# Redesigning a minibinder for a histidine-containing phosphotransfer protein

The surface this binder covers is mostly helical. It combines a hydrophobic patch, a flat stretch of glycine, cysteine and serines, and a cluster of charged side chains, with a polar loop at one edge. It belongs to a histidine-containing phosphotransfer protein from the flowering plant group Pentapetalae.

Target sequence: MAANRQALNEQLQKIVDSLKEQGMLDKQFGLVHSLKESNSPFFLAEIIPMFCQNVQTILRDLTQTLDKEPVNYYDLEEYCIKLKGCTSSIGARRMALACVTLRQASENKNKDGCILALNGIKHEYYNLQSSLDSIVQLERRILCHNA

The starting design, a three-helix minibinder of 94 residues: SERAERRRAAPFIYYLLWQIQQILFELQDLLEERSARGRSRARRGFRRAERYFRALERAIRRSSGGGARREVRSFTRSRDRLQRELDELREQAR

Here is the predicted structure of the unmutated complex.
């Protein structure tokens, strides 16, 4: 039991380290992780689904805003600011930087640029999401061994 | 059960801490903009953060009665750190 739990924790750490090496997560993720208390290993299994749900909602709102005629660039900027805050808070560095591109296109009222930037953000999210799902699954397995 | 109760209280507190962290990053961006529009959005952000801080304080108090003292101390440290960050942003906004 302890050796198997240790192997799961090592596997989780390898995923986190790989994401940091790829620039998909930054040191802010470590700060978020440090918020958990002892004997509460499900912290990432709580926070990560909330992050993913928030991102998916904001991406939907951005898409819907860009589908309108005319595009409401004020609303687009509001959603972009929220997305950048959300991604920065978990340390999703690539996504947060991609939000800068979207905001610049929005400020220039460049609809084609906004669509391209939004697709770039979606691409970064889907790459990150698969690894984040693995982290959640590992933490949940660790919980089962602790229970 | 105490484990089940702890699981329910902790997720809500993590949600509140998480919401405050997101707002602090939004405020940082808005204040760097140095514009009337940015300051107007920042004022709304400060009010949102204050509401989340009040909810967080209530949630931590409710958890204090549950016997999870190490968890409560950890939540309190996180709250205090986020409060200091908010105060620094208020100073920048002056």
């Amino acid at each position: 039991m302890a050796a198997n739990r240790q192997a799961l924790n090592e596997q989780l750490q390898k995923i986190v380290d790989s994401l940091k090496e790829q620039g998909m997560l930054d040191k802010q993720f470590g700060l978020v992780h440090s918020l958990k208390e002892s004997n509460s290993p499900f912290f990432l299994a709580e926070i990560i689904p909330m992050f993913c749900q928030n991102v998916q909602t904001i991406l939907r709102d951005l898409t819907q805003t860009l589908d309108k005629e005319p595009v409401n660039y004020y609303d687009l900027e509001e959603y972009c600011i929220k997305l950048k805050g959300c991604t920065s808070s978990i340390g999703a560095r690539r996504m947060a930087l991609a939000c800068v591109t979207l905001r610049q296109a929005s400020e220039n009222k460049n609809k084609d640029g906004c669509i391209l930037a939004l697709n770039g953000i979606k691409h970064e999210y889907y790459n990150l999401q698969s690894s984040l799902d693995s982290i959640v699954q590992l933490e949940r397995r660790i919980l089962c061994h602790n229970a | 059960s105490e484990r089940a109760e702890r699981r329910r209280a902790a997720p809500f507190i993590y949600y509140l801490l998480w919401q405050i962290q997101q707002i602090l990053f939004e405020l940082q961006d808005l204040l760097e903009e140095r514009s009337a529009r940015g300051r107007s959005r920042a004022r709304r952000g400060f009010r949102r953060a204050e509401r989340y801080f009040r909810a967080l304080e209530r949630a931590i108090r409710r958890s204090s009665g549950g016997g999870a003292r190490r968890e409560v101390r950890s939540f309190t440290r996180s709250r205090d750190r986020l409060q200091r960050e908010l105060d620094e942003l208020r100073e920048q906004a002056r």

Every structure and binding effect described here is computed rather than measured. Each trial makes one or two swaps in the running best, which at first is the starting design. Swaps always refer to binder residues.

1. The first trial evaluates leucine 30 to phenylalanine with arginine 81 to isoleucine, and the result is predicted to bind far more loosely than the running best. Binder Leu30, on helix 1, only grazes target Ile81, while binder Arg81, on helix 3, grazes target Leu35. The variant cannot be placed reliably on the target, and such light contacts do not explain why. Both swaps are dropped.

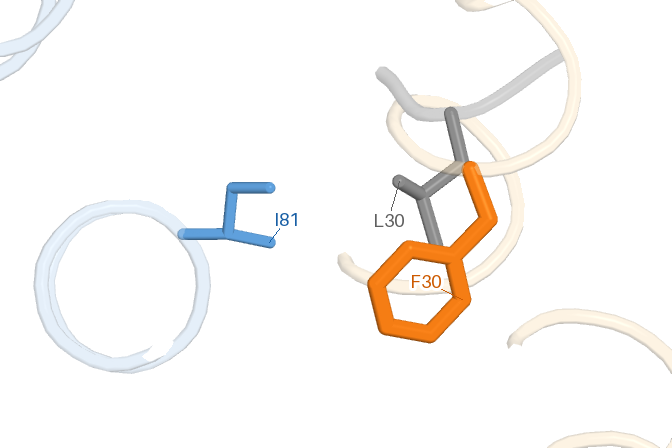
Leucine 30 to phenylalanine beside target Ile81, with the old side chain in gray, the new one in orange and the target in blue. The close-ups each come from a single predicted structure, whose polar contacts are dashed; some don't hold up in repeat predictions, and the text doesn't count them.

2. Computed for phenylalanine 25 to leucine with aspartate 29 to lysine: much weaker binding. On helix 1, binder Phe25 lies against target Gln28, Ser88 and Ser89, and binder Asp29 forms a salt bridge with target Lys84. The variant has no dependable bound structure. Losing a broad ring and pointing one lysine at another could each hurt, and neither swap is kept.

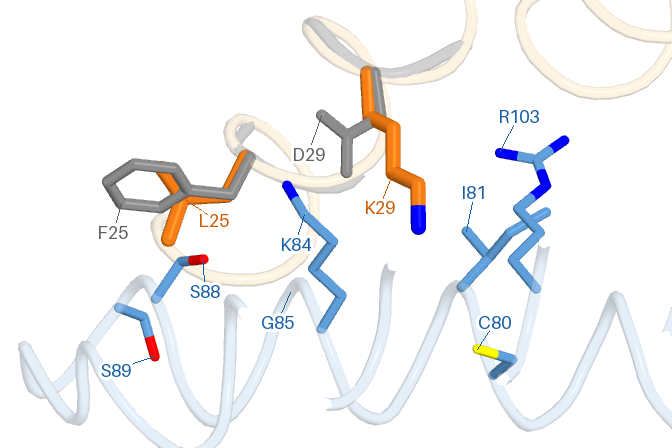
Phenylalanine 25 to leucine and aspartate 29 to lysine, laid onto the earlier pose near target Lys84, Ser88 and Ser89.

3. The predicted binding call for glutamate 26 to aspartate with glutamate 33 to tryptophan is a large loss. On helix 1, binder Glu26 rests on target Ile81 and Lys82, and binder Glu33 pairs with target Arg103. Aspartate has less reach and tryptophan cannot form a salt bridge, but with no convincing placement for the variant, these remain possible causes only. The starting design stays.

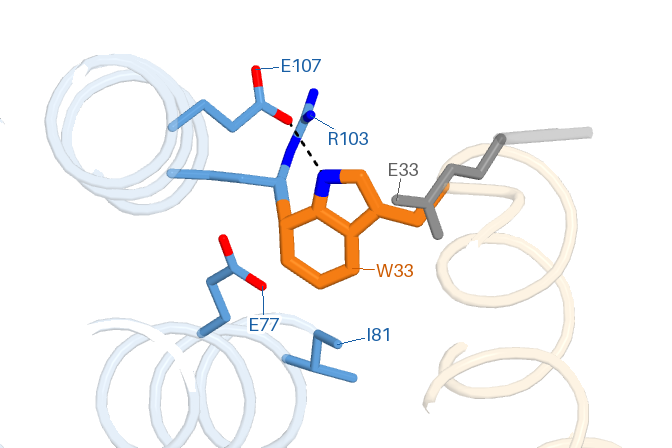
Glutamate 33 to tryptophan near target Glu77, Ile81, Arg103 and Glu107.

4. The glutamine 22 to serine variant shows better predicted binding. Binder Gln22, on helix 1, presses against target Gly85, Cys86 and Ser89, whereas serine touches just Cys86. Binder Asp29 also stops packing against target Lys84. A gain despite lost contacts suggests that a small side chain fits better so close to the target's backbone. This variant becomes the running best.

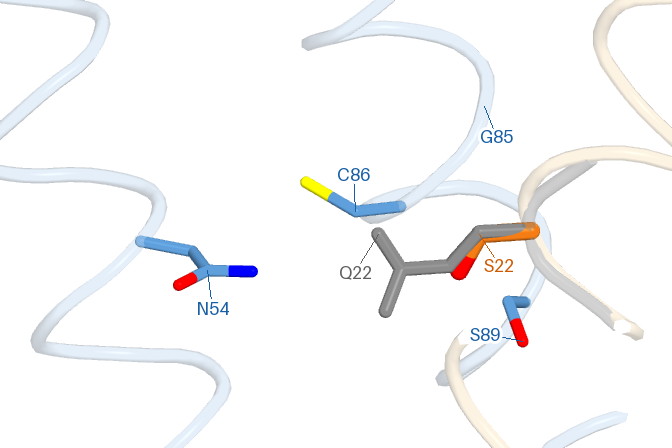
Glutamine 22 to serine facing target Asn54, Gly85, Cys86 and Ser89.

5. The predicted affinity of the serine 74 to aspartate variant comes out about even with the running best. Binder Ser74, on helix 3, skims Ser38 in the target's loop. Aspartate settles against target Glu37 and Ser38, but repulsion from Glu37 may cancel the benefit of closer contact. The swap is left behind.

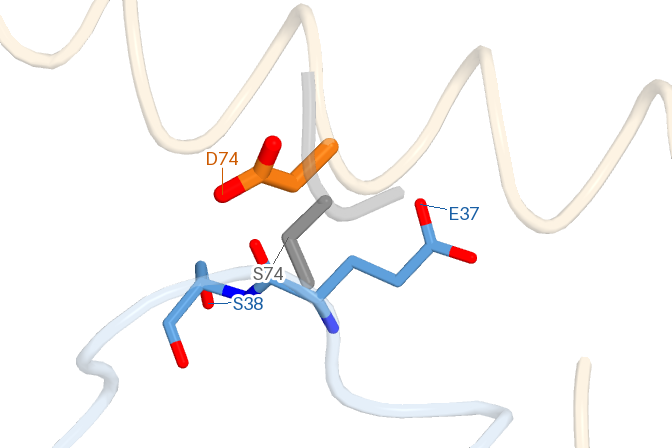
Serine 74 to aspartate beside target Glu37 and Ser38.

6. Swapping phenylalanine 25 to tyrosine and arginine 41 to lysine is predicted to make binding far worse. Binder Tyr25 keeps target Ser88 and Ser89 but loses Gln28. On helix 2, binder Arg41 lies along target Tyr74, Glu78 and Ile81 and forms salt bridges with Glu77 and Glu78. Lysine contacts only Tyr74, hydrogen bonding to its backbone. Keeping the charge does not keep the network, though either swap could cause the loss. Both are discarded.

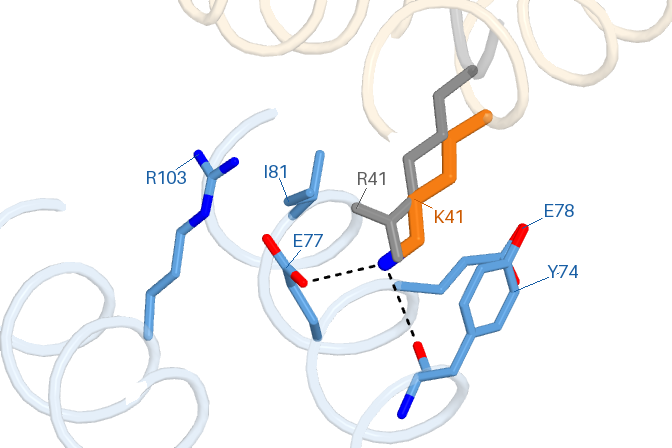
Arginine 41 to lysine among target Tyr74, Glu77, Glu78 and Ile81.

7. Here glycine 38 to serine is evaluated with phenylalanine 75 to tyrosine, and the result is expected to bind about as tightly as the running best. Neither original residue holds a steady contact. Binder Ser38, on helix 2, now brushes target Arg103, and binder Tyr75, on helix 3, brushes target Glu37. These touches are probably too light to matter, and neither swap is retained.

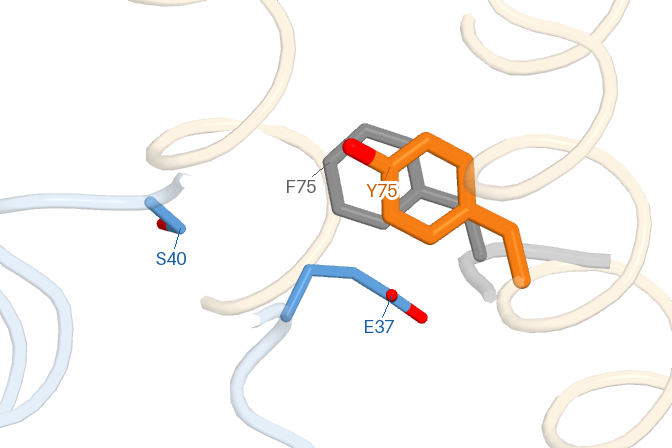
Phenylalanine 75 to tyrosine near target Glu37 and Ser40.

8. Computed for glutamate 26 to glutamine with phenylalanine 75 to tyrosine: essentially unaltered binding. Binder Gln26 stays on target Ile81 but leaves Lys82, and binder Tyr75 makes no lasting contact. Elsewhere, binder Trp18 reaches target Met50, and binder Ser22 hydrogen bonds to the backbone of target Cys86. The charge at position 26 appears dispensable, but the running best is unchanged.

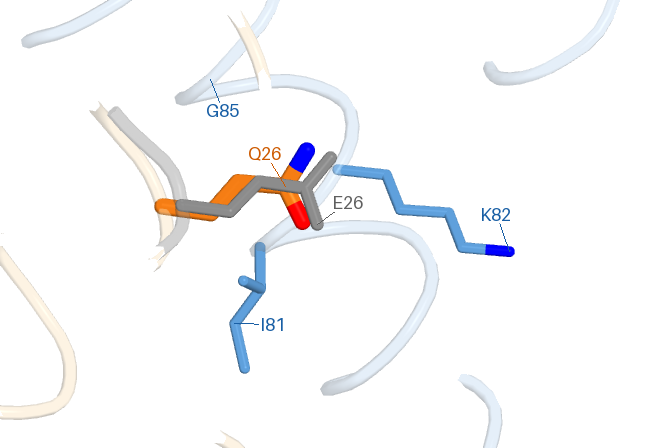
Glutamate 26 to glutamine beside target Ile81, Lys82 and Gly85.

9. The predicted call for leucine 30 to glutamine is a large loss of binding. Both side chains only skim target Ile81, so the contacts offer no explanation. Leucine may instead support the binder's own helix packing, a role that could suit neither polar glutamine nor the bulkier phenylalanine of trial 1. The binder keeps Leu30.

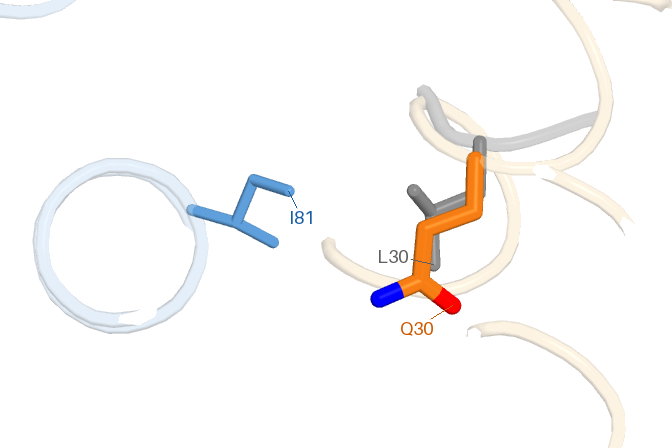
Leucine 30 to glutamine next to target Ile81.

10. The alanine 10 to arginine variant shows about the same modelled binding. Binder Ala10, early in helix 1, has no steady partner, while arginine forms a salt bridge with target Glu46. An ion pair at the rim of an interface competes with water, which may be why it adds so little. The swap is not carried forward.

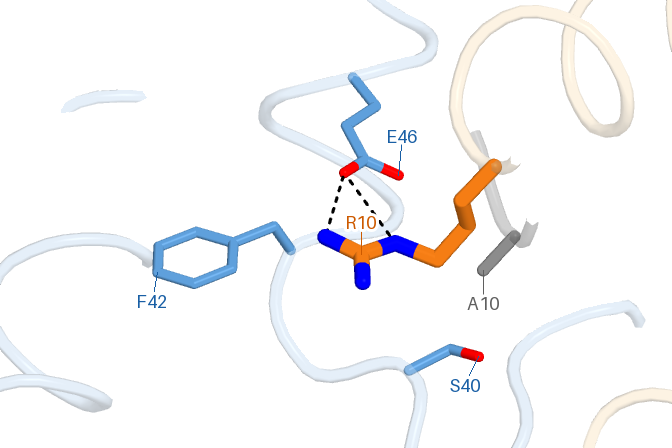
Alanine 10 to arginine near target Ser40, Phe42 and Glu46.

11. With phenylalanine 25 to isoleucine and glutamate 26 to tyrosine, predicted affinity comes out far behind the running best. Binder Ile25 trades target Gln28 for Gly85. Binder Tyr26 keeps target Ile81 and Lys82 and adds packing and a hydrogen bond with Glu78. However, binder Ser22 comes off target Cys86, and binder Arg41 off target Ile81. The new shapes may unsettle their neighbours, and both are dropped.

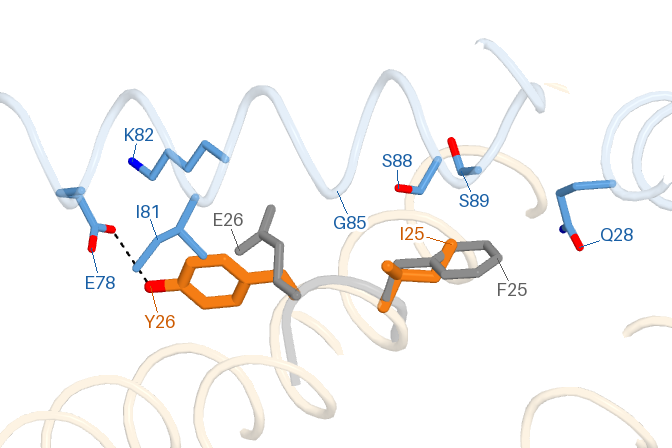
Phenylalanine 25 to isoleucine and glutamate 26 to tyrosine with target Gln28, Glu78, Ile81, Lys82, Gly85, Ser88 and Ser89.

12. Swapping proline 11 to serine is predicted to make little difference to binding. Binder Pro11, on helix 1, leans on target Glu46, and serine hydrogen bonds to it instead, while binder Arg7 gains contact with target Phe42. One modest interaction seems to replace another. The proline stays.

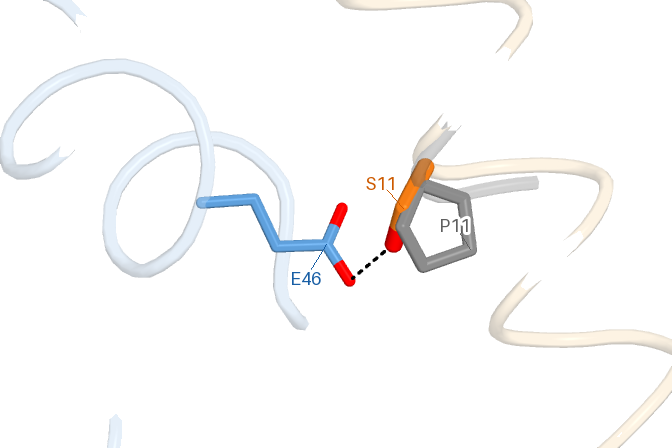
Proline 11 to serine beside target Glu46.

13. This trial evaluates tryptophan 18 to leucine with serine 40 to glutamine, and the result is predicted to bind more tightly than the running best. Binder Trp18, on helix 1, sits against target Ile47, Phe51, Asn54 and Cys86, whereas leucine meets Val32 and Ser89. Binder Ser22 exchanges its packing for hydrogen bonds to the backbone of target Gly85 and Cys86, so a smaller hydrophobic residue may let the helix seat better. Binder position 40, on helix 2, has no steady contact either way, but an indirect contribution cannot be excluded. Both swaps join the running best.

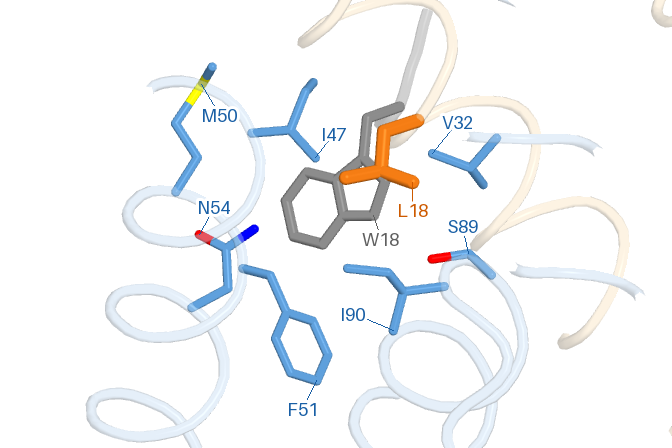
Tryptophan 18 to leucine among target Val32, Ile47, Phe51, Asn54 and Ser89.

14. Computed for tyrosine 15 to isoleucine with glutamate 26 to phenylalanine: much weaker binding. Binder position 15, on helix 1, touches target Met50 either way, and binder Phe26 adds target Glu78 to Ile81 and Lys82. Meanwhile, binder Ser22, Phe25 and Arg41 lose their contacts with target Gly85, Gln28 and Ile81, respectively. As in trial 11, a ring at position 26 may crowd the interface, though neither trial isolates it. The pair is set aside.

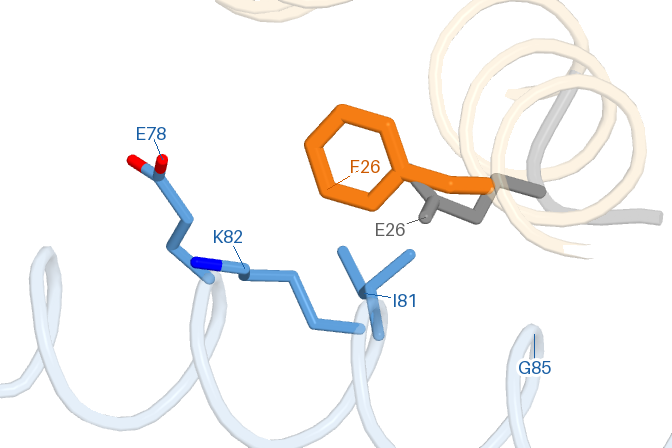
Glutamate 26 to phenylalanine near target Glu78, Ile81, Lys82 and Gly85.

15. The predicted binding call for glutamine 21 to leucine with glutamate 26 to glutamine is a gain. Both helix 1 positions keep their target partners: Ser89 for position 21, and Ile81 and Lys82 for position 26. Farther off, binder Phe75 meets target Glu37, and binder Arg81 hydrogen bonds to target Ser34. Binder Ser22 and Ser74 lose hydrogen bonds to target Gly85 and Glu37, respectively. These mixed shifts do not clearly explain the gain. Leucine favors helices, which might help, but the credit belongs to the pair, and both are kept.

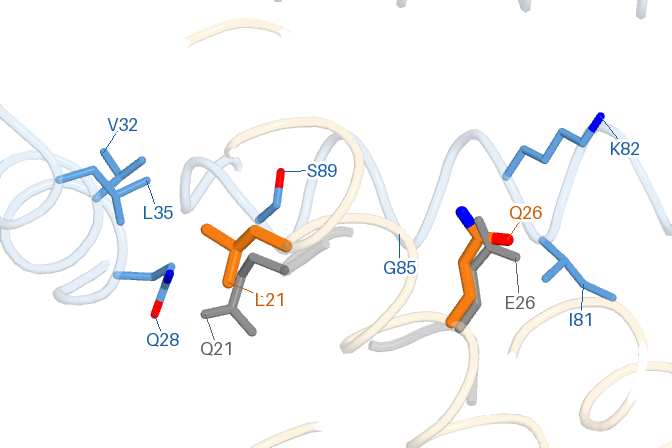
Glutamine 21 to leucine and glutamate 26 to glutamine with target Gln28, Val32, Leu35, Ile81, Lys82 and Ser89.

16. With alanine 10 to arginine and arginine 41 to phenylalanine, predicted affinity comes out about even. Binder Arg10 again pairs with target Glu46. Binder Phe41 gives up the salt bridges but covers target Tyr74, Glu77, Glu78 and Ile81, and it removes a positive charge near target Arg103. Broad packing may matter more here than charge, although the other swap could mask a cost. Neither is adopted.

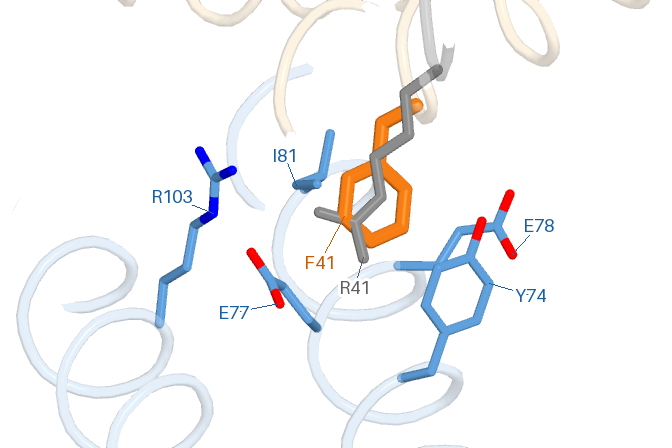
Arginine 41 to phenylalanine among target Tyr74, Glu77, Glu78, Ile81 and Arg103.

The overall best is the design from trial 15. It carries tryptophan 18 to leucine, glutamine 21 to leucine, glutamine 22 to serine, glutamate 26 to glutamine and serine 40 to glutamine. Its interface is modelled with confidence, and it is predicted to bind far better than the start.

Final sequence: SERAERRRAAPFIYYLLLQILSILFQLQDLLEERSARGRQRARRGFRRAERYFRALERAIRRSSGGGARREVRSFTRSRDRLQRELDELREQAR

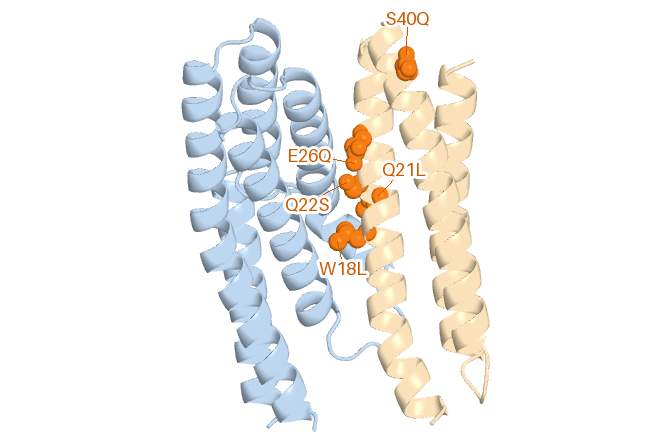
The whole final complex, with the target in pale blue, the binder in pale orange and the side chains that differ from the start as orange spheres.

For this target, the predictions favor a binder whose first helix lies close along the target's stretch from Gly85 to Ser89. The clearest preference is for a small serine at binder position 22, which in the final model hydrogen bonds to the target's backbone. Leucines at 18 and 21 and glutamine at 26 are also favored, though each gain came from a pair of swaps. Binder Phe25 and Leu30 look worth keeping, since every variant replacing either was predicted to bind far worse, although only Leu30 was tested alone.

At the charged end, the favored design pairs binder Asp29 with target Lys84 and binder Glu33 with target Arg103, and sets helix 2 arginines against target Glu77 and Glu78. Binder position 41 appears to need a side chain that spans target Tyr74 to Ile81, as arginine and phenylalanine do. The predictions argue against glutamine at binder position 30 and, from paired swaps only, against aromatic rings or aspartate at 26, lysine at 29 or 41, and tryptophan at 33. Swaps that simply add a contact at the rim, near target Glu37 or Glu46, bring little predicted benefit.